# Side-chain swaps in a minibinder for a bS18 acetyltransferase

The target is [ribosomal protein bS18]-alanine N-acetyltransferase from Bacilli.

Target sequence: MEIKSAECSKYSLTELSDLLFELLEATYVQSPWSEKYLMTDLEATTSHYLLAFERGRLIGMLAFSRLMDELEITNLAVHPEFQGQGIATKLLTELSAFPGQLFLEVRASNHAARHCYEKFGFKIYHTRKNYYDKPLEDALLMRKEQF

Starting binder sequence: MSIADRFDLDPDERAIVEEIIDFIERQAAEGVPVERAFRRLIRLLLEEPDAVLGQREHRRLFRQYFGPLLDYFRAQ

Predicted structure:
Amino acid sequence: MEIKSAECSKYSLTELSDLLFELLEATYVQSPWSEKYLMTDLEATTSHYLLAFERGRLIGMLAFSRLMDELEITNLAVHPEFQGQGIATKLLTELSAFPGQLFLEVRASNHAARHCYEKFGFKIYHTRKNYYDKPLEDALLMRKEQF
Amino acid sequence: MSIADRFDLDPDERAIVEEIIDFIERQAAEGVPVERAFRRLIRLLLEEPDAVLGQREHRRLFRQYFGPLLDYFRAQ
């Protein structure tokens, strides 16, 4: 398994968009990002992507936005066939050197993701009631300070 | 004429971007340096989620237009 930034990859933006959308479609019942949103996010100067490859196949990704001294994780996905192998943890570990605050939002019911984030050092600092829909659900806001 | 006219925004997106611009302009009117105004906005968006500027769509559009907005205000 190899982790690369999207900027260091050999793929065009269109190729990346296709690969990432396929990964999201495989990972979620319904992709949380439309193809249009994904292309827009790939083009944003604040957006960064870490890509996990296995034998040339995209099997995981970590999307984040860097805004000066702050970093927000906006998406973390691992292909179902490769889940449970520590890939999400390895992707998160690539952010260990970022000198600042890291933030994210997660469904309260997503215990696997919450556990992974807590293990990485994120702590819940706020709960937004009924933040997500379909189904209606609270969001947990988590942060980690890396100084 | 608003800097938001430079972006291809639908009316809902424009209203949100205008609120972001208004925040930065109010900071500038108080003599706050541009970089500090943007750092304060980032903290409101990420650390104070109950604020109007902390809503999900404000955060999304701020991430999208942060670079162009910062460049514009630095050039003033």

All structures here are predictions, and every verdict on binding is computed from them rather than measured.

## Trial 1: Q55D

Q: With the swap Q55D, is the binder predicted to hold the target more firmly?

A: No, far less firmly, so the starting design remains the incumbent. Binder Gln55 sits in a loop and only grazes target Arg128, yet aspartate leaves the binder without a reliable placement. That faint contact does not explain the loss.

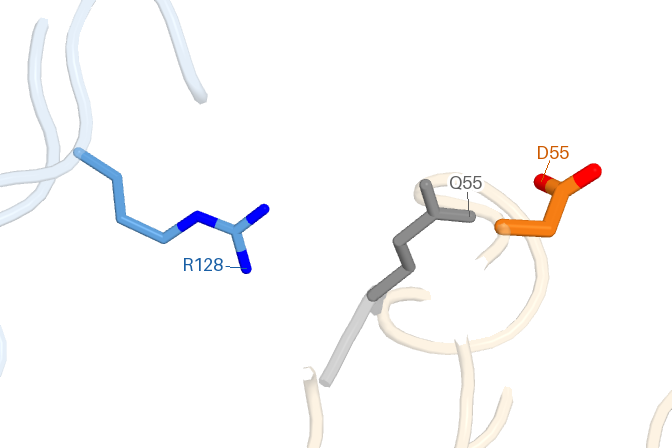
Q55D laid onto the earlier pose, with the old side chain gray, the new one orange and target Arg128 blue. In every panel, a dashed line is a polar contact in that particular model; some don't hold up in repeat predictions, and the text doesn't count them.

## Trial 2: E47V

Q: Is the E47V version a better predicted binder than the incumbent?

A: No, they are on par, and the swap is not kept. In binder helix 2, valine removes a negative charge near target Glu70 and still rests against target Phe103. Its backbone gains a hydrogen bond to target Tyr125, but binder Leu46 and Pro49 lose backbone bonds, perhaps cancelling any benefit.

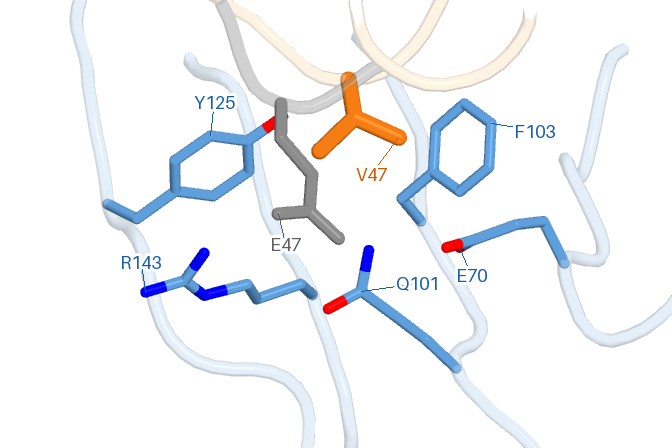
E47V beside target Glu70, Phe103 and Tyr125.

## Trial 3: R59Y

Q: Would R59Y count as affinity-maturing in the model?

A: No, predicted affinity stays flat, and the incumbent stands. Binder Arg59, in helix 3, forms salt bridges with target Glu72 and Glu105 but lies near the target's positive Arg128. In a shifted pose, tyrosine hydrogen-bonds to both glutamates and meets target Tyr131. Losing attraction and repulsion together may be an even trade.

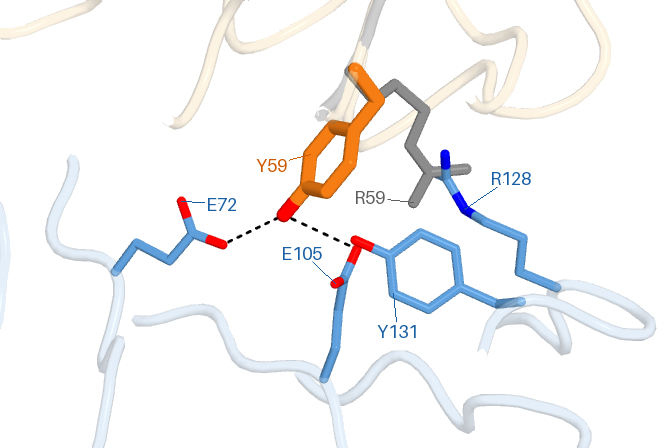
R59Y in the new pose, among target Glu72, Glu105, Arg128 and Tyr131.

## Trial 4: I42L and R63D

Q: Would I42L with R63D give a firmer modelled hold?

A: No, a far weaker one. Binder Ile42, in helix 2, lies against target Leu67, Met68 and Glu70, while binder Arg63, in helix 3, pairs with target Glu72. The variant has no dependable pose. Aspartate facing that glutamate is plausibly repelled, but this trial alone cannot separate the swaps.

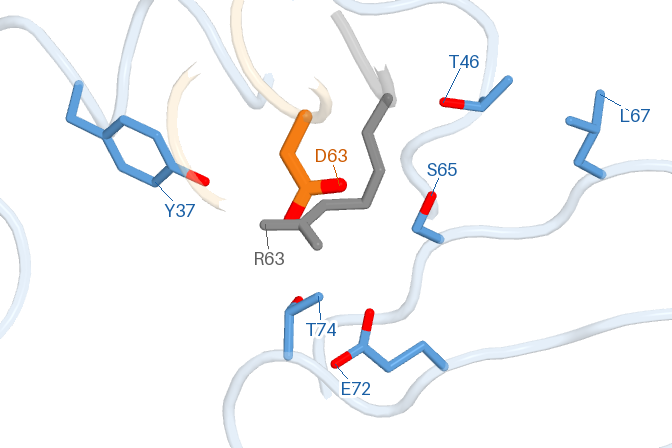
R63D near target Thr46, Ser65, Glu72 and Thr74.

## Trial 5: I42L

Q: Does I42L alone make a better predicted binder?

A: No, it is on par, and isoleucine stays. Leucine keeps the contacts with target Leu67 and Glu70 but loses target Met68. Since this pose tolerates the differently branched side chain, R63D is the likelier cause of the previous loss.

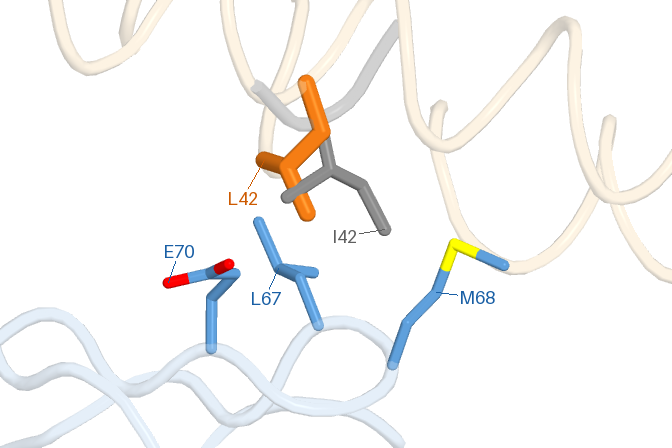
I42L against target Leu67, Met68 and Glu70.

## Trial 6: D50E and R60Q

Q: Are D50E and R60Q together expected to mature affinity?

A: Yes, predicted affinity improves, and both enter the incumbent. In the binder's loop, Asp50 hydrogen-bonds to target His126, whereas the longer Glu50 forms a salt bridge with target Arg128. In helix 3, binder Gln60 keeps arginine's packing against target Tyr37 and adds a hydrogen bond to its backbone. Either new polar contact could be responsible.

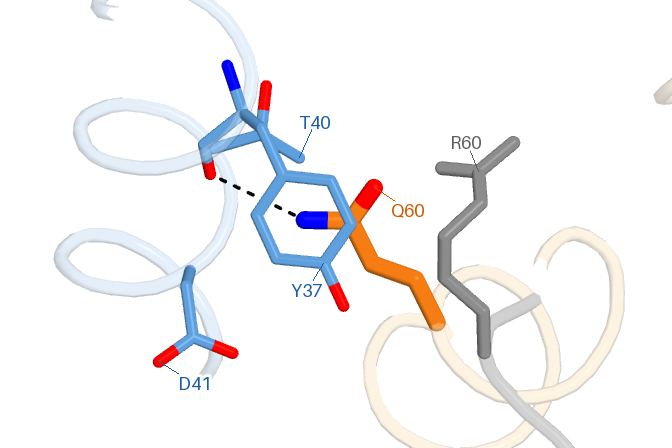
R60Q beside target Tyr37, Thr40 and Asp41.

## Trial 7: E47Q

Q: With E47Q, is the binder predicted to hold on more firmly?

A: No, less firmly. In the new incumbent, binder Glu47 forms a salt bridge with target Arg143. Neutral glutamine instead hydrogen-bonds to target Gln101 and touches target Phe103, while binder Pro49 loses its backbone bond to target Arg128. The new contacts apparently fall short of the old.

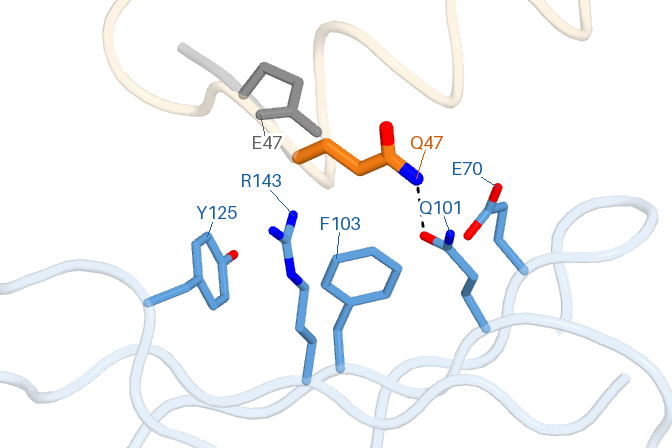
E47Q among target Gln101, Phe103 and Arg143.

## Trial 8: R56F

Q: Is the R56F version a better binder in the model?

A: No, it is predicted to be far poorer. Binder Arg56, in helix 3, leans on target Tyr131. Phenylalanine could in principle pack there too, but no trustworthy pose emerges. The site may need arginine's flexible reach or polar tip.

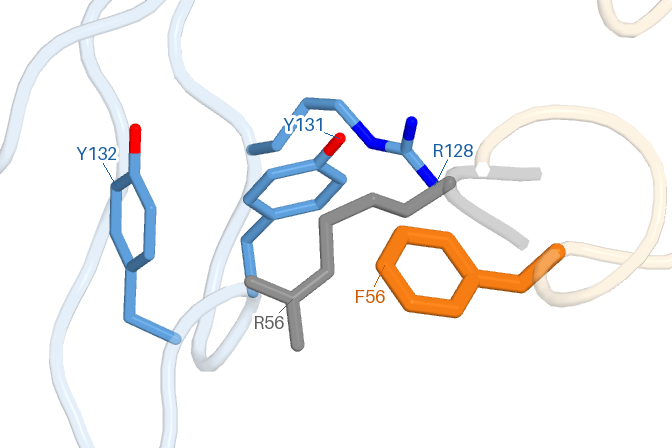
R56F laid onto the earlier pose, near target Arg128, Tyr131 and Tyr132.

## Trial 9: Q55S

Q: Would Q55S be an affinity-maturing swap?

A: No, it sharply erodes predicted affinity. Binder Gln55 still only brushes target Arg128, and serine, like aspartate, yields no convincing complex. Added charge cannot explain both results. Glutamine may support the loop's shape, though the contacts do not show this.

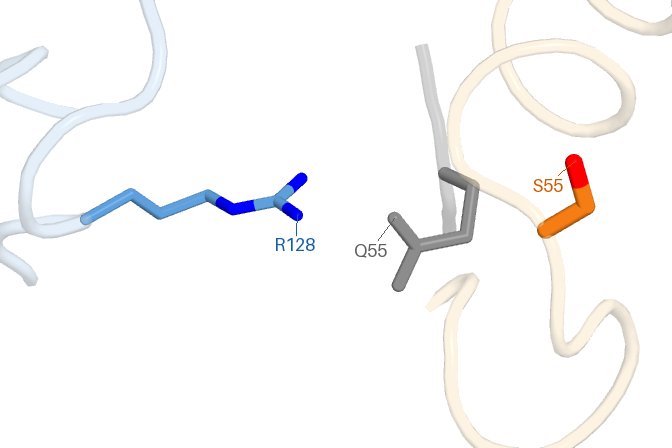
Q55S laid onto the earlier pose, beside target Arg128.

## Trial 10: R43A and E50D

Q: Would R43A with E50D tighten the modelled hold?

A: No, it is about as firm as before, and neither is kept. Alanine removes the salt bridge from binder Arg43, in helix 2, to target Glu70. Binder Asp50 preserves the bridge to target Arg128, and binder Arg56 gains one with target Asp133, which may compensate.

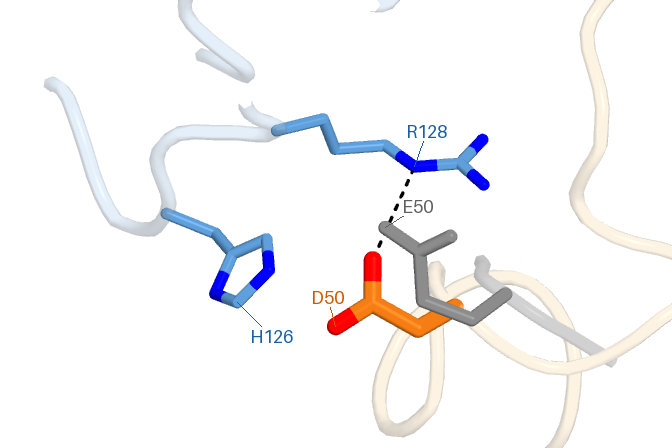
E50D beside target His126 and Arg128.

## Trial 11: F66M

Q: Is the F66M version a better predicted binder than the incumbent?

A: Yes, far better, and it becomes the incumbent. Binder Phe66, in helix 3, rests on target Leu67 and Met68, while methionine touches only Leu67. The pose shifts, bringing binder Glu35, Arg36 and Ile42 against target Leu67, Met68 and Phe103 respectively, although binder Leu46 and Pro49 lose backbone hydrogen bonds. Replacing a rigid ring with a flexible nonpolar chain may let the helices settle more snugly.

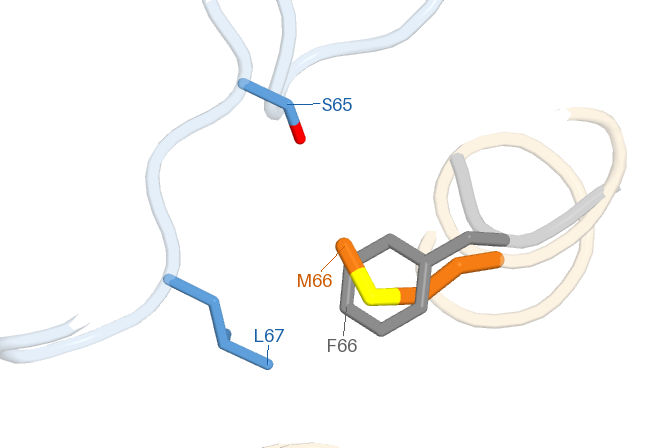
F66M in the new pose, by target Ser65 and Leu67.

## Trial 12: I42Q and Q60N

Q: Do I42Q and Q60N mature the computed affinity?

A: No, they erode it severely. Binder Ile42 now packs against target Leu67, Glu70 and Phe103, whereas glutamine offers only a hydrogen bond to Glu70. Binder Gln60 now lies against target Tyr131 and bonds to its backbone, while the shorter asparagine bonds to that residue without packing. Lost packing at either site could matter.

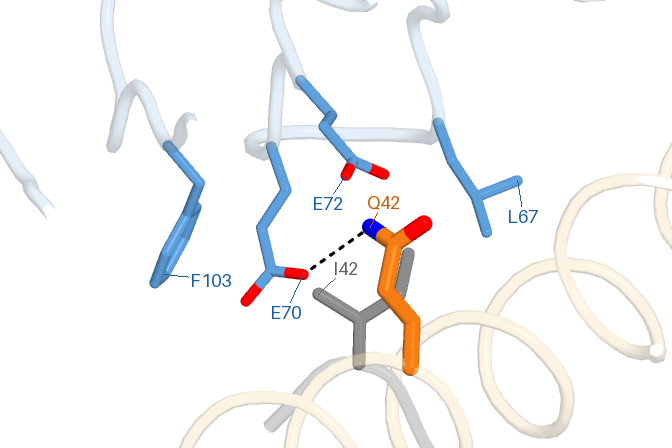
I42Q among target Leu67, Glu70 and Phe103.

## Trial 13: P49T and E50Y

Q: With P49T and E50Y, is a firmer hold expected?

A: No, a much looser one. Binder Pro49 and Glu50 both sit against target His126, with Glu50 also hydrogen-bonding to it. Neither replacement keeps a lasting target contact. Losing proline's rigidity or adding tyrosine's bulk might displace the loop.

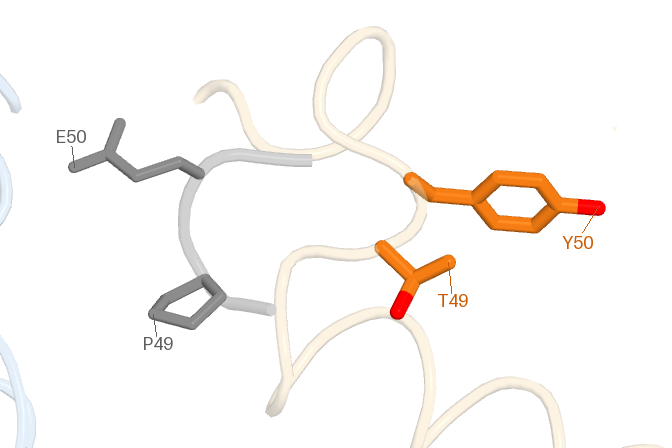
P49T and E50Y in the new pose, with no target residue close enough to draw.

## Trial 14: L45A

Q: Does L45A make a better binder in the model?

A: No, a far poorer one. Binder Leu45, in helix 2, only skims target Tyr125 and Arg128, and alanine still skims the latter. However, binder Ile42, Leu46 and Glu50 all lose packing contacts, suggesting that leucine's bulk holds its neighbours in position.

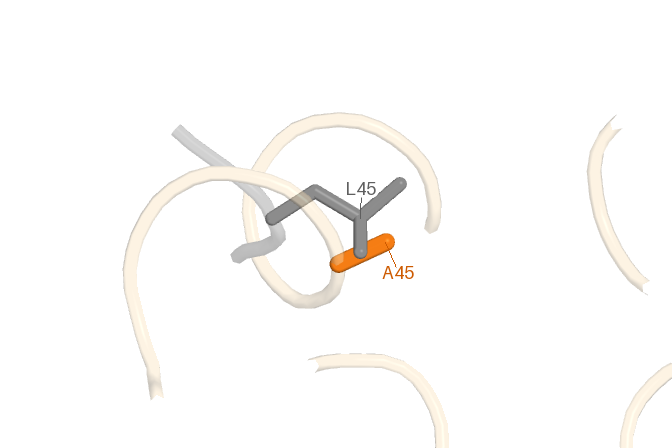
L45A in the new pose, with no target residue near enough to show.

## Trial 15: E50K and R63Y

Q: Would E50K with R63Y count as affinity-maturing?

A: No, predicted affinity falls steeply. In the incumbent, binder Glu50 bonds to target His126, and binder Arg63 bridges target Glu72 and Glu105. The variant cannot be placed reliably. Reversing the loop residue's charge and removing the glutamates' positive partner are both plausible causes.

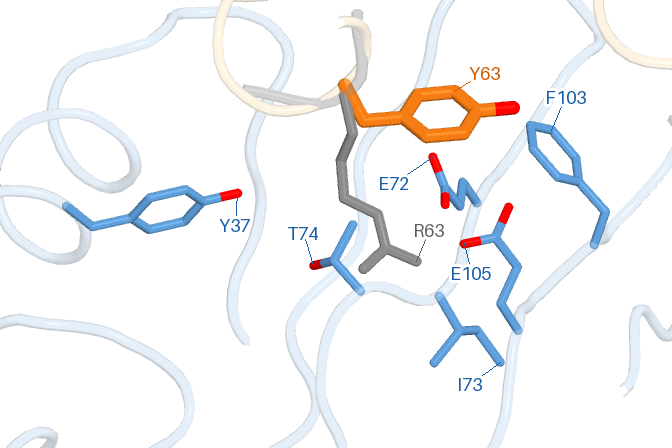
R63Y laid onto the earlier pose, near target Glu72, Phe103 and Glu105.

## Trial 16: R43K and R74K

Q: Would R43K and R74K give a firmer predicted grip?

A: No, a far weaker one. Binder Arg43 pairs with target Asp69 and Glu70, and binder Arg74, in helix 3, hydrogen-bonds to target Thr45. The lysines preserve charge, yet no credible pose results. Arginine's longer reach and broader hydrogen-bonding tip may matter at one or both sites.

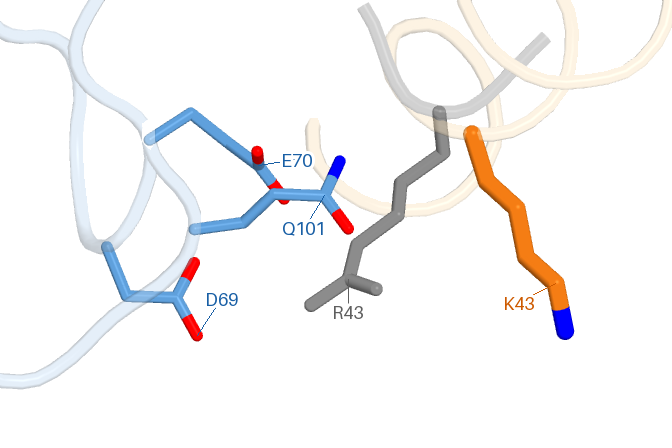
R43K beside target Asp69, Glu70 and Gln101.

## Trial 17: D8P and R56P

Q: Is the version with D8P and R56P a better predicted binder?

A: No, it is far poorer. Proline at binder loop position 8 loses the salt bridge to target Lys36. At binder position 56 it gives up a bridge to target Asp133 and bonds to the backbone of target Asn130 and Tyr131, leaving only glancing contacts as the pose shifts. Proline may also distort helix 3, but neither swap is isolated.

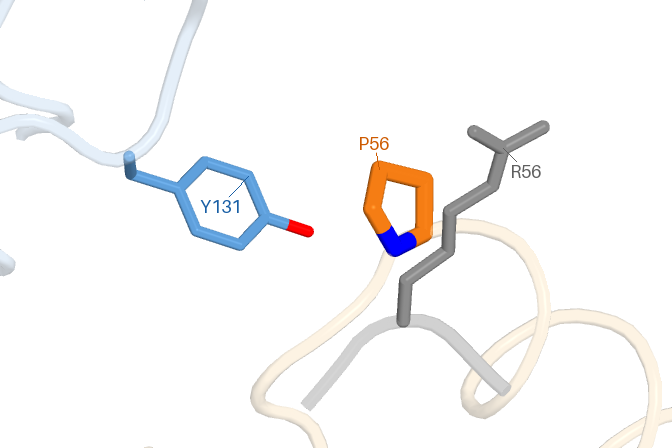
R56P in the new pose, beside target Tyr131.

## Trial 18: I42L

Q: On the present incumbent, is I42L expected to mature affinity?

A: No, it erodes predicted affinity heavily. Binder Ile42 touches target Phe103 as well as Leu67 and Glu70, and leucine gives no dependable pose. The same swap is neutral in the starting design, so the shifted interface seems more demanding about side-chain shape.

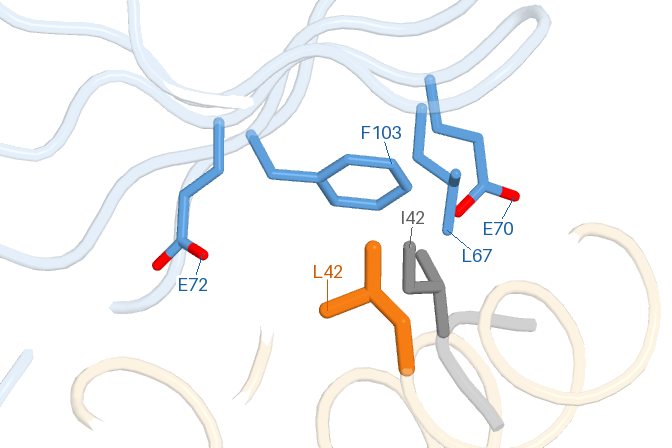
I42L among target Leu67, Glu70 and Phe103.

## Trial 19: R63K

Q: With R63K, would the modelled binder hold on more firmly?

A: No, far less firmly. Lysine retains the salt bridges to target Glu72 and Glu105, but binder Arg36 and Leu46 lose their packing against target Met68 and Gln101 respectively. Charge alone appears insufficient, and arginine's geometry may help seat the binder.

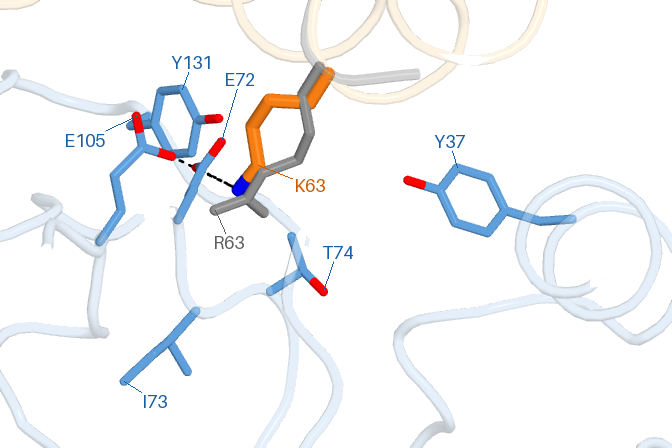
R63K facing target Glu72 and Glu105.

## The design with D50E, R60Q and F66M

The best design overall comes from trial 11 and carries D50E, R60Q and F66M. It is predicted to bind far better than the start, with a confidently modelled interface.

Final binder sequence: MSIADRFDLDPDERAIVEEIIDFIERQAAEGVPVERAFRRLIRLLLEEPEAVLGQREHRQLFRQYMGPLLDYFRAQ

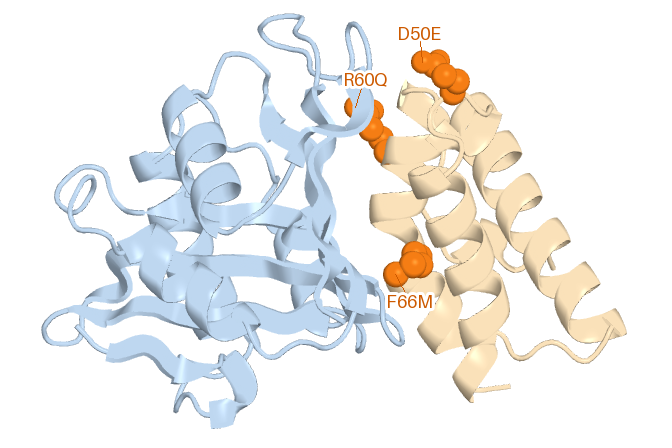
The final complex, with the target pale blue, the binder pale orange and the D50E, R60Q and F66M side chains as orange spheres.

## What this target wants from a binder

The predictions favor nonpolar packing around target Leu67 and Phe103, supplied by binder Ile42, Leu46 and Met66. Methionine at 66 is the only improvement traced to a single swap, and in the resulting pose isoleucine at 42 is strongly preferred over leucine.

Around that patch, they favor binder arginines facing target acids: Arg39 and Arg43 at Asp69, Arg43 also at Glu70, Arg59 and Arg63 at Glu72 and Glu105, and Arg56 at Asp133. Tyrosine can stand in at 59, at least in the starting design. Binder Glu50 and Gln60, favored as a pair, offer hydrogen bonds to target His126 and Tyr131 respectively.

The predictions argue against replacing binder Arg63, even with lysine, and against phenylalanine at 56. They also disfavor shortening binder Leu45 or Gln55, although both scarcely reach the target. A swap tolerated in one pose needs checking again once the pose moves.